The target was a DoxX family membrane protein from Actinomycetota, or possibly one domain of that protein.

Target sequence: MSLLTMSRWELPLRAVTGAFILNSGLNKRDMPREQAEGLHGFAQTAQVPGLDQLEPTTFSKLLSATEIGLGAALLAPVVPRQVAGLGLSGFSAGLLRLYWKAPGMRQEGDVRPTEQGTGMAKDLWMLGIGLSLLLASERGKADRKRKAAAKPSRSKR

Its binding site centred on a helical stretch from E34 to T45. Nearby lay D52, P56, Q116 and a segment running from K101 into the loop at A102 to M105.

The binder was a 123-residue nanobody, numbered here sequentially along the chain rather than by an antibody scheme.

Starting sequence: QVQLQESGGGLVQAGGSLRLSCAASERIDSFLFMGWFRQAPGREREFLAQIVTRGKFTYYAESVKDRTTISRDNAKNTVYLEMNNLNADDTGIYFCAALKGGYGQRSEDYDYWGQGTQVTVSS

This is the structural model for those sequences.
């Protein structure tokens, strides 16, 4: 396997999203307890089982490690686009759950964000990027199979 | 408009207990946090406690955490503060507050405030 290049089209997607997520994770690594308590309380509004059993600082450290790992995976050319896309899509699905369930993020009776929710709504575009990486992976596999099946036999001496 | 109304204040003897209630004009689970603050004469508002409206966690100021309990009843749209072993330094105006956008524990982080209820601790 070559470590050489990402496709030209996937480079900007992985570079920008990977750098953003990596920075987000690094900023959470040494989060003060007051901020960790706020983040933990906000995340509880998504009503994820088991979150209430985590201490706020433990939660912030776990989230930081997850974001650093995902950001690094997106930036690393050796990570296949399928793996990067799956990770980004999974992370973004969690953000969608939080956007949907947290108070104050959506306008009443609507999917559109409030002013407070606009930042989280923008982060959901990472789900589109993650799914696009996965779909491109499937196309690449299909194209290789077609080329292999169409390749004429070359038996000459 | 969000309206918060505190009740349960008054005169309390030293060593006694305080039980305050805060009724909200809308569902308290529409906020991220509900909290309690107090203000002694001539001093700034001091954070006491906050509670997540859609979860289990409560958070307390270190100076009072061993004798203070915040709780909520979402069905009654009410948040409670209980504080034991009161002394003269606990005298002041106690405020209920609600935080809808963002998070934090400072008075400037909170969006909505009640009128306050006076608590006076006597010897």
């Amino acid at each position: 396997m070559s470590l050489l290049t990402m496709s030209r089209w996937e480079l900007p997607l992985r570079a920008v999203t990977g750098a953003f997520i990596l920075n987000s994770g690094l900023n959470k690594r040494d989060m003060p307890r007051e901020q960790a308590e706020g983040l933990h309380g906000f995340a509880q509004t998504a009503q994820v089982p088991g979150l209430d059993q985590l201490e706020p600082t433990t939660f912030s450290k776990l989230l930081s490690a997850t974001e650093i790992g995902l950001g690094a995976a997106l930036l690393a050319p050796v990570v296949p686009r399928q793996v990067a896309g799956l990770g980004l899509s999974g992370f973004s699905a969690g953000l969608l759950r939080l956007y949907w369930k947290a108070p104050g993020m959506r306008q009443e009776g609507d999917v559109r964000p409030t002013e407070q929710g606009t930042g989280m709504a923008k982060d959901l575009w990472m789900l589109g990027i993650g799914l696009s990486l996965l779909l491109a992976s499937e196309r690449g596999k299909a194209d290789r199979k077609r080329k292999a099946a169409a390749k004429p036999s070359r038996s000459k001496r | 408009q969000v309206q918060l109304q505190e009740s349960g204040g008054g005169l309390v003897q030293a060593g006694g207990s305080l039980r305050l209630s805060c009724a909200a004009s809308e569902r308290i689970d529409s906020f991220l946090f509900m909290g309690w603050f107090r203000q002694a004469p001539g001093r700034e508002r001091e954070f006491l406690a906050q509670i997540v409206t859609r979860g289990k966690f409560t958070y307390y100021a270190e100076s009072v955490k061993d004798r203070t309990t915040i709780s909520r009843d979402n069905a009654k749209n009410t948040v409670y503060l209980e504080m034991n072993n009161l002394n003269a330094d606990d005298t002041g105006i106690y405020f209920c507050a609600a935080l809808k956008g963002g998070y934090g524990q400072r008075s400037e982080d909170y969006d909505y405030w009640g009128q306050g209820t006076q608590v006076t601790v006597s010897s």

All structures and changes in binding came from computation, and none was measured at the bench. Each variant carried one binder mutation and was compared with the incumbent, the best design up to that point.

## Variant 1: position 31

The first mutation was F to L at position 31 in CDR1, where the phenylalanine only grazed the target's P103. Predicted binding was essentially unchanged, and the starting design remained the incumbent. Leucine made the same faint contact, suggesting that the ring had contributed little.

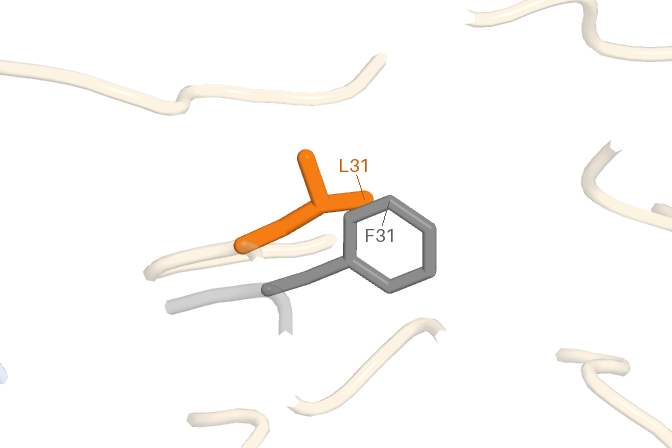
F to L at position 31, with no target residue near enough to draw; in close-ups the old side chain is gray, the new one orange and target residues blue. Throughout, dashed lines are the polar contacts of just the one model drawn; a bond that most other predictions lack is treated as absent in the text.

## Variant 2: position 33

F33 in CDR1 lay against the target's G38 and G41. Changing F to V at position 33 was predicted to impair binding severely, and was dropped. No reliable bound arrangement emerged. Glycines leave a helix surface exposed, and valine was probably too short to cover it as the ring had.

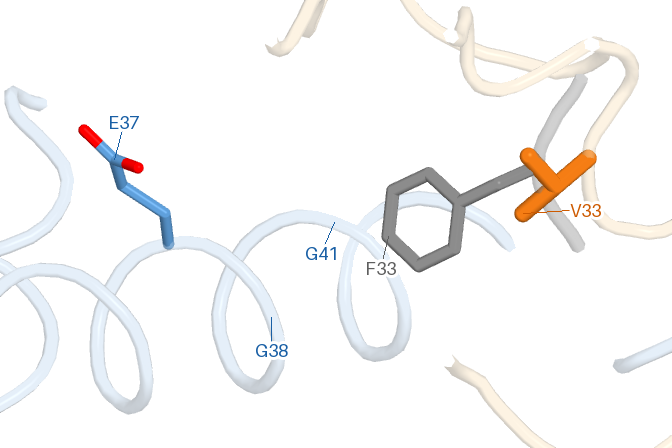
F to V at position 33, with target residues E37, G38 and G41.

## Variant 3: position 32

Next came L to I at position 32, a CDR1 residue resting on the target's F42 and P103. This variant was predicted to bind better and became the incumbent. Isoleucine kept both partners, so the contacts alone did not explain the gain. Branching nearer the backbone may have fitted this nonpolar patch more snugly.

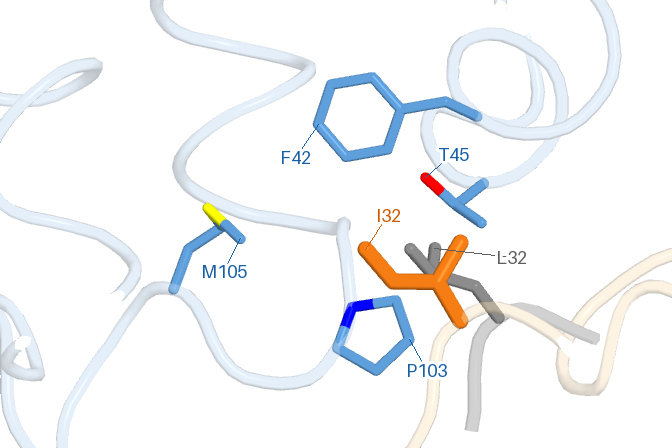
L to I at position 32, with target residues F42, T45, P103 and M105.

## Variant 4: position 103

In the incumbent, Y103 of CDR3 touched the target's G38, L39 and F42. Mutating Y to I at position 103 made no appreciable difference to predicted binding, so tyrosine stayed. Isoleucine retained G38 and F42 but lost L39, while the binder's R54 picked up the target's T45. A nonpolar side chain without a ring apparently sufficed.

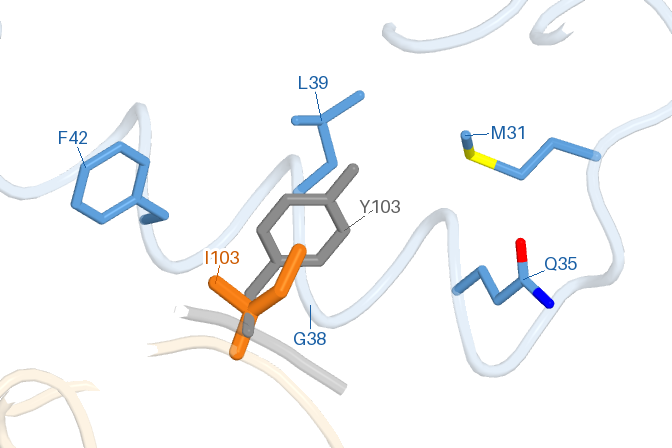
Y to I at position 103, with target residues Q35, G38, L39 and F42.

## Variant 5: position 101

The binder's G101 in CDR3 just brushed the target's Q116. With G to D at position 101, the design was predicted to bind worse and was set aside. Aspartate did pack against Q116, but the added contact may not have repaid the cost of partly burying a charge or losing glycine's flexibility.

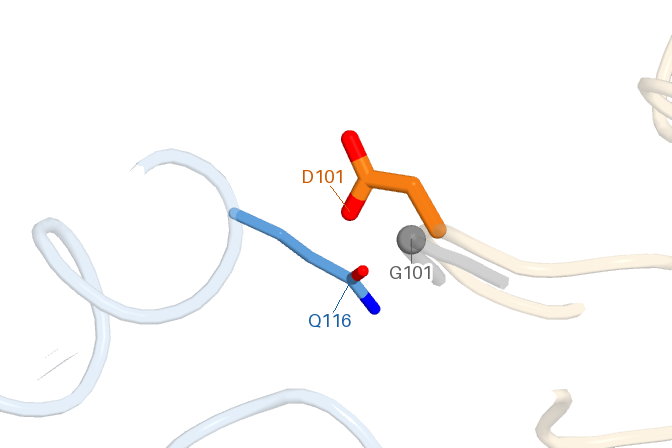
G to D at position 101, with target residue Q116.

## Variant 6: position 103

Y to V at position 103 again replaced the tyrosine that covered the target's G38, L39 and F42. Predicted binding held level, and the incumbent stood. Like isoleucine, valine reached only G38 and F42, and the binder's R54 again met the target's T45. The contact with L39 seemed dispensable.

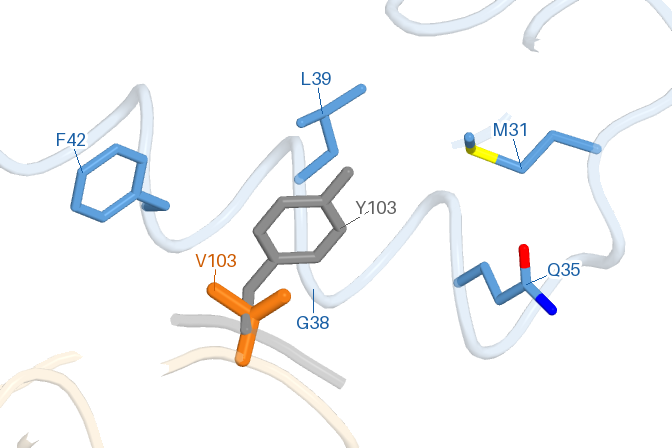
Y to V at position 103, with target residues Q35, G38, L39 and F42.

## Variant 7: position 33

The ring over the target's G38 and G41 was exchanged by F to L at position 33. The variant was predicted to bind far worse and was discarded. As with valine, the complex could not be modelled with confidence. Leucine is longer and still hydrophobic, which suggested that the glycine surface needed the breadth and flatness of an aromatic ring.

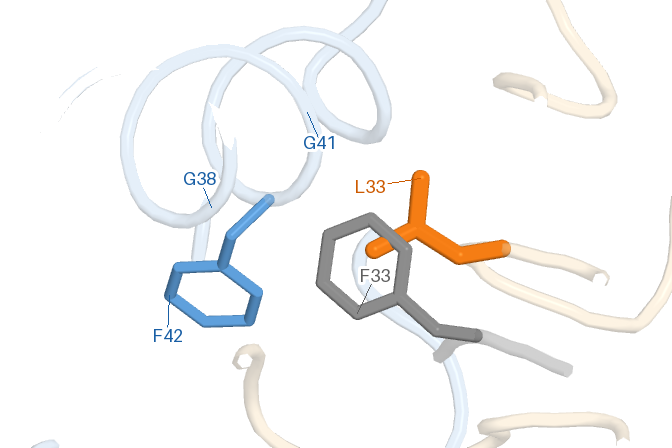
F to L at position 33, with target residues G38, G41 and F42.

## Variant 8: position 56

K56 in CDR2 made only glancing contact with the target's D52. The mutation K to M at position 56 was predicted to impair binding, and lysine was kept. Methionine skimmed the target's Q44 and D52. It resembles lysine in length but is uncharged, so an attraction to the aspartate was probably lost.

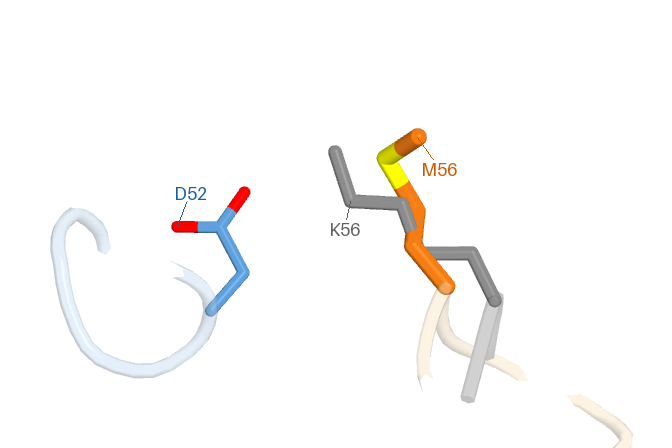
K to M at position 56, with target residue D52.

## Variant 9: position 57

F to H at position 57 altered a CDR2 residue that sat against the target's H40, Q44 and D52. The prediction was about equal to the incumbent's, which stayed in place. Histidine kept those contacts and added a hydrogen bond to the backbone of D52. That bond may only have offset the cost of removing a polar ring from water.

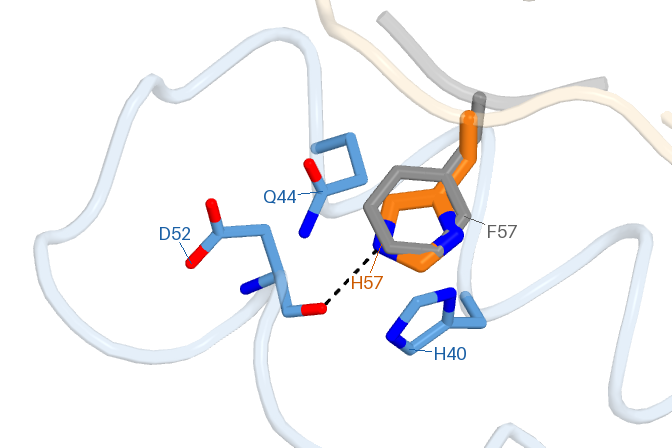
F to H at position 57, with target residues H40, Q44 and D52.

## Variant 10: position 57

The same phenylalanine, against the target's H40, Q44 and D52, was changed by F to L at position 57. This mutation was predicted to improve binding and joined I32 in the new incumbent. Leucine preserved the packing, and the backbones of binder residues 56 and 57 both gained hydrogen bonds to the target's Q44. Having no rigid ring, unlike phenylalanine or histidine, it may have let CDR2 settle closer.

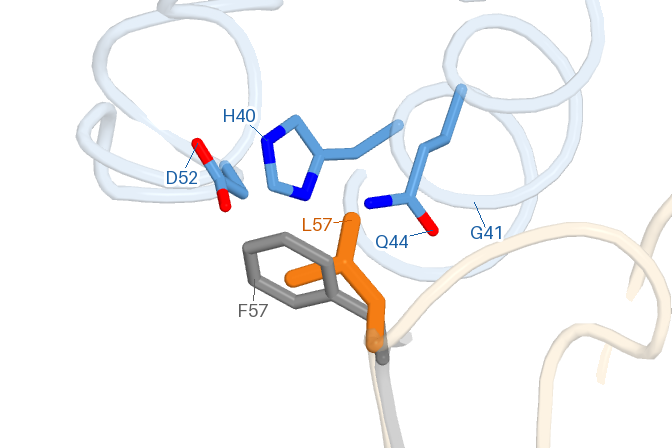
F to L at position 57, with target residues H40, G41, Q44 and D52.

## Variant 11: position 105

Q105 in CDR3 leaned on the target's E34 and hydrogen-bonded to its E37. After Q to R at position 105, the design was predicted to bind worse, so glutamine remained. Arginine still touched E34 and formed a salt bridge with E37. Exposed salt bridges often yield little, and the longer side chain may have fitted less comfortably.

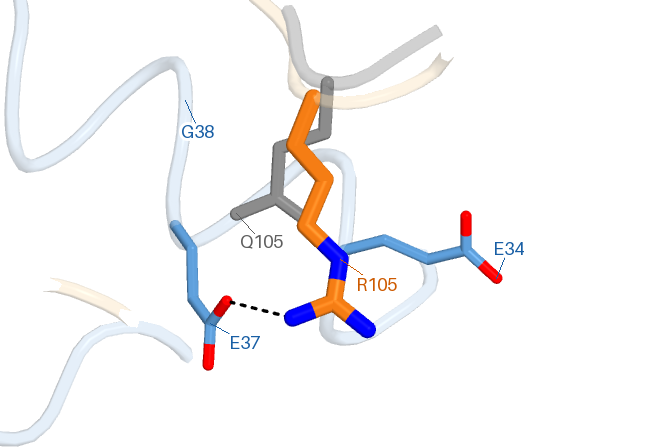
Q to R at position 105, with target residues E34, E37 and G38.

## Variant 12: position 54

R54 in CDR2 hydrogen-bonded to the backbone of the target's K101 and lay against its P103. R to K at position 54 left predicted binding about where it was and was not adopted. Lysine kept both interactions and added the target's T45, while the binder's I32 lost touch with P103. Either long, positive hydrogen-bond donor seemed adequate.

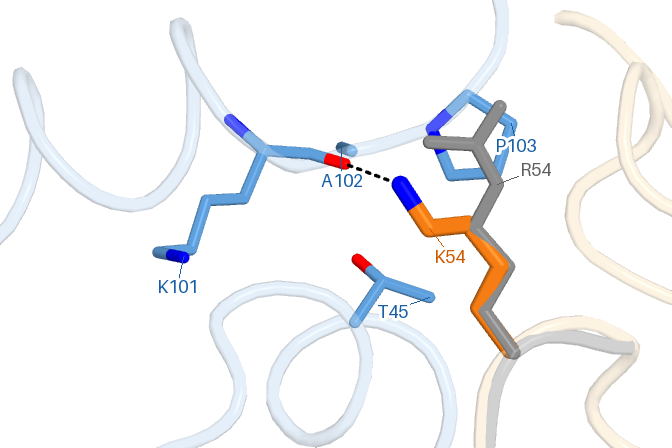
R to K at position 54, with target residues T45, K101, A102 and P103.

## Variant 13: position 56

By now K56 hydrogen-bonded through its backbone to the target's Q44. For K to R at position 56, no clear change in binding was predicted, and the incumbent was retained. Arginine kept that bond and added a salt bridge to the target's D52. Taken with the methionine result, this suggested that positive charge mattered more than the particular side chain carrying it.

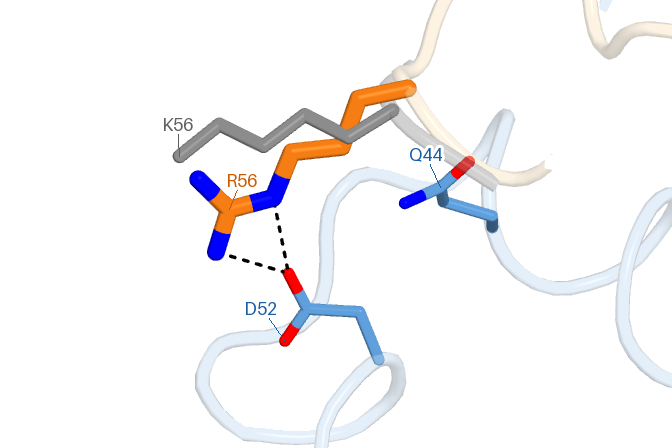
K to R at position 56, with target residues Q44 and D52.

## Variant 14: position 59

Y59, at the end of CDR2, packed against the target's E37 and G41 and hydrogen-bonded to H40 and the G41 backbone. Y to E at position 59 was predicted to impair binding drastically and went no further. No dependable complex was obtained. Glutamate removed the ring and would have put negative charge near E37, and either could have been responsible.

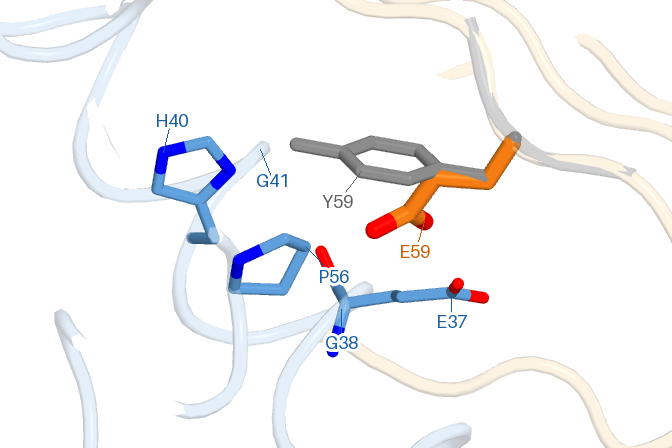
Y to E at position 59, laid onto the earlier design's pose, with target residues E37, G38, H40, G41 and P56.

## Variant 15: position 106

R to I at position 106 changed a CDR3 residue with no consistent contact with the target. The variant was predicted to bind worse, and arginine stayed. Isoleucine made no lasting contact either, leaving the loss unexplained. An effect on loop shape or on longer-range attraction to the target's glutamates was possible.

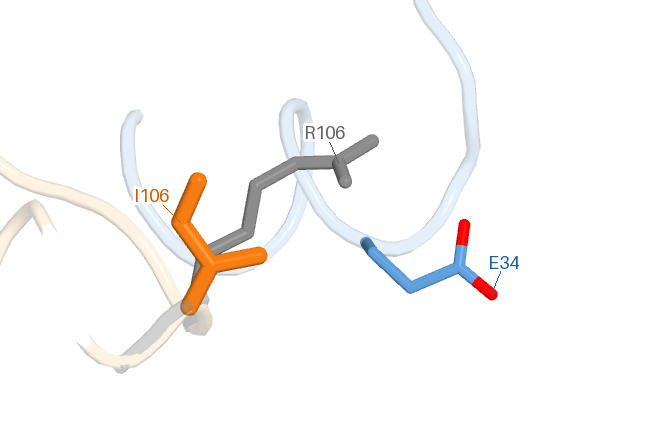
R to I at position 106, with target residue E34.

## Variant 16: position 31

F to W at position 31 enlarged the side chain that grazed the target's P103. Predicted binding hardly moved, and phenylalanine was kept. Tryptophan was just as peripheral, although the binder's K100 gained contact with the target's Q116. With smaller and larger residues both tolerated, this position appeared to bear little of the interface.

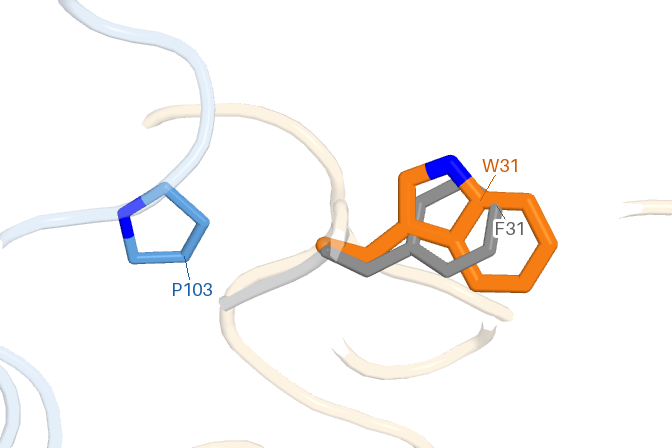
F to W at position 31, with target residue P103.

## Variant 17: position 104

The binder's G104 in CDR3 lightly touched the target's G38. Changing G to P at position 104 was predicted to impair binding and was rejected. Proline packed against the target's G38 and F42, but the binder's Y103 lost G38, and its Q105 lost both E34 and E37. The constrained proline backbone probably reshaped the loop at its neighbours' expense.

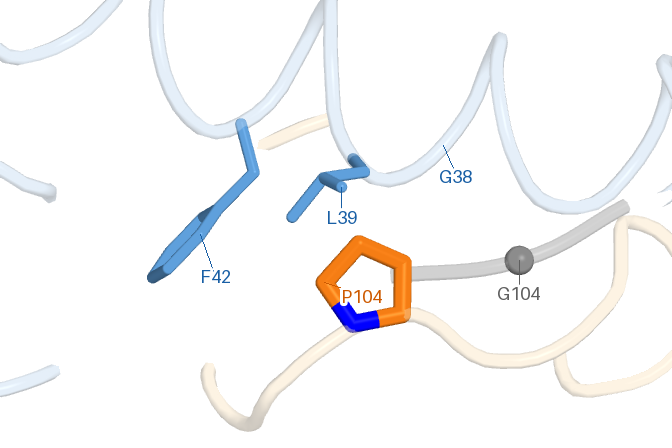
G to P at position 104, with target residues G38, L39 and F42.

## The resulting design

The best design overall was variant 10, carrying L to I at position 32 and F to L at position 57. It was predicted to bind far better than the starting nanobody, with moderate confidence in the modelled interface.

Final sequence: QVQLQESGGGLVQAGGSLRLSCAASERIDSFIFMGWFRQAPGREREFLAQIVTRGKLTYYAESVKDRTTISRDNAKNTVYLEMNNLNADDTGIYFCAALKGGYGQRSEDYDYWGQGTQVTVSS

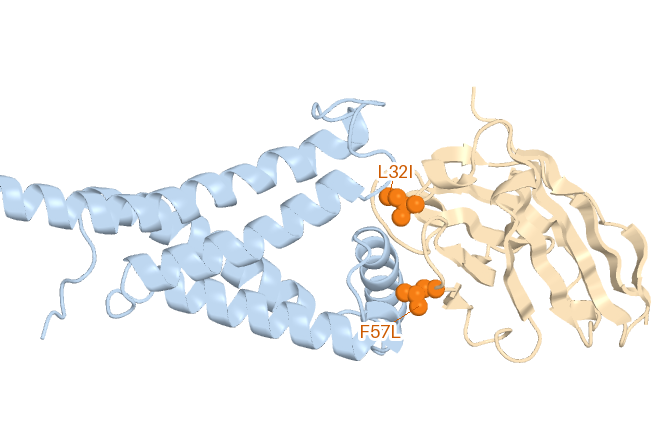
The final complex, with the target pale blue, the binder pale orange and the side chains that differ from the start as orange spheres.

## What the target wanted

The predictions favored aromatic residues against the target's helix from E37 to G41. The binder's F33 covered the two glycines, and its Y59 combined packing with hydrogen bonds. Every replacement tried at these positions brought a large predicted loss.

Around that core, the predictions favored isoleucine at binder position 32, against the target's F42 and P103, and leucine at 57, with backbone hydrogen bonds to the target's Q44. Lysine or arginine served at both 54 and 56, and glutamine suited 105, facing the target's E37. Positions 31 and 103 accepted hydrophobic residues of varied size.

The changes to avoid, on these predictions, were aliphatic residues at 33, glutamate at 59, loss of positive charge at 56, and, in CDR3, aspartate at 101, proline at 104, arginine at 105 and isoleucine at 106. An added contact or salt bridge was not in itself enough to improve predicted binding.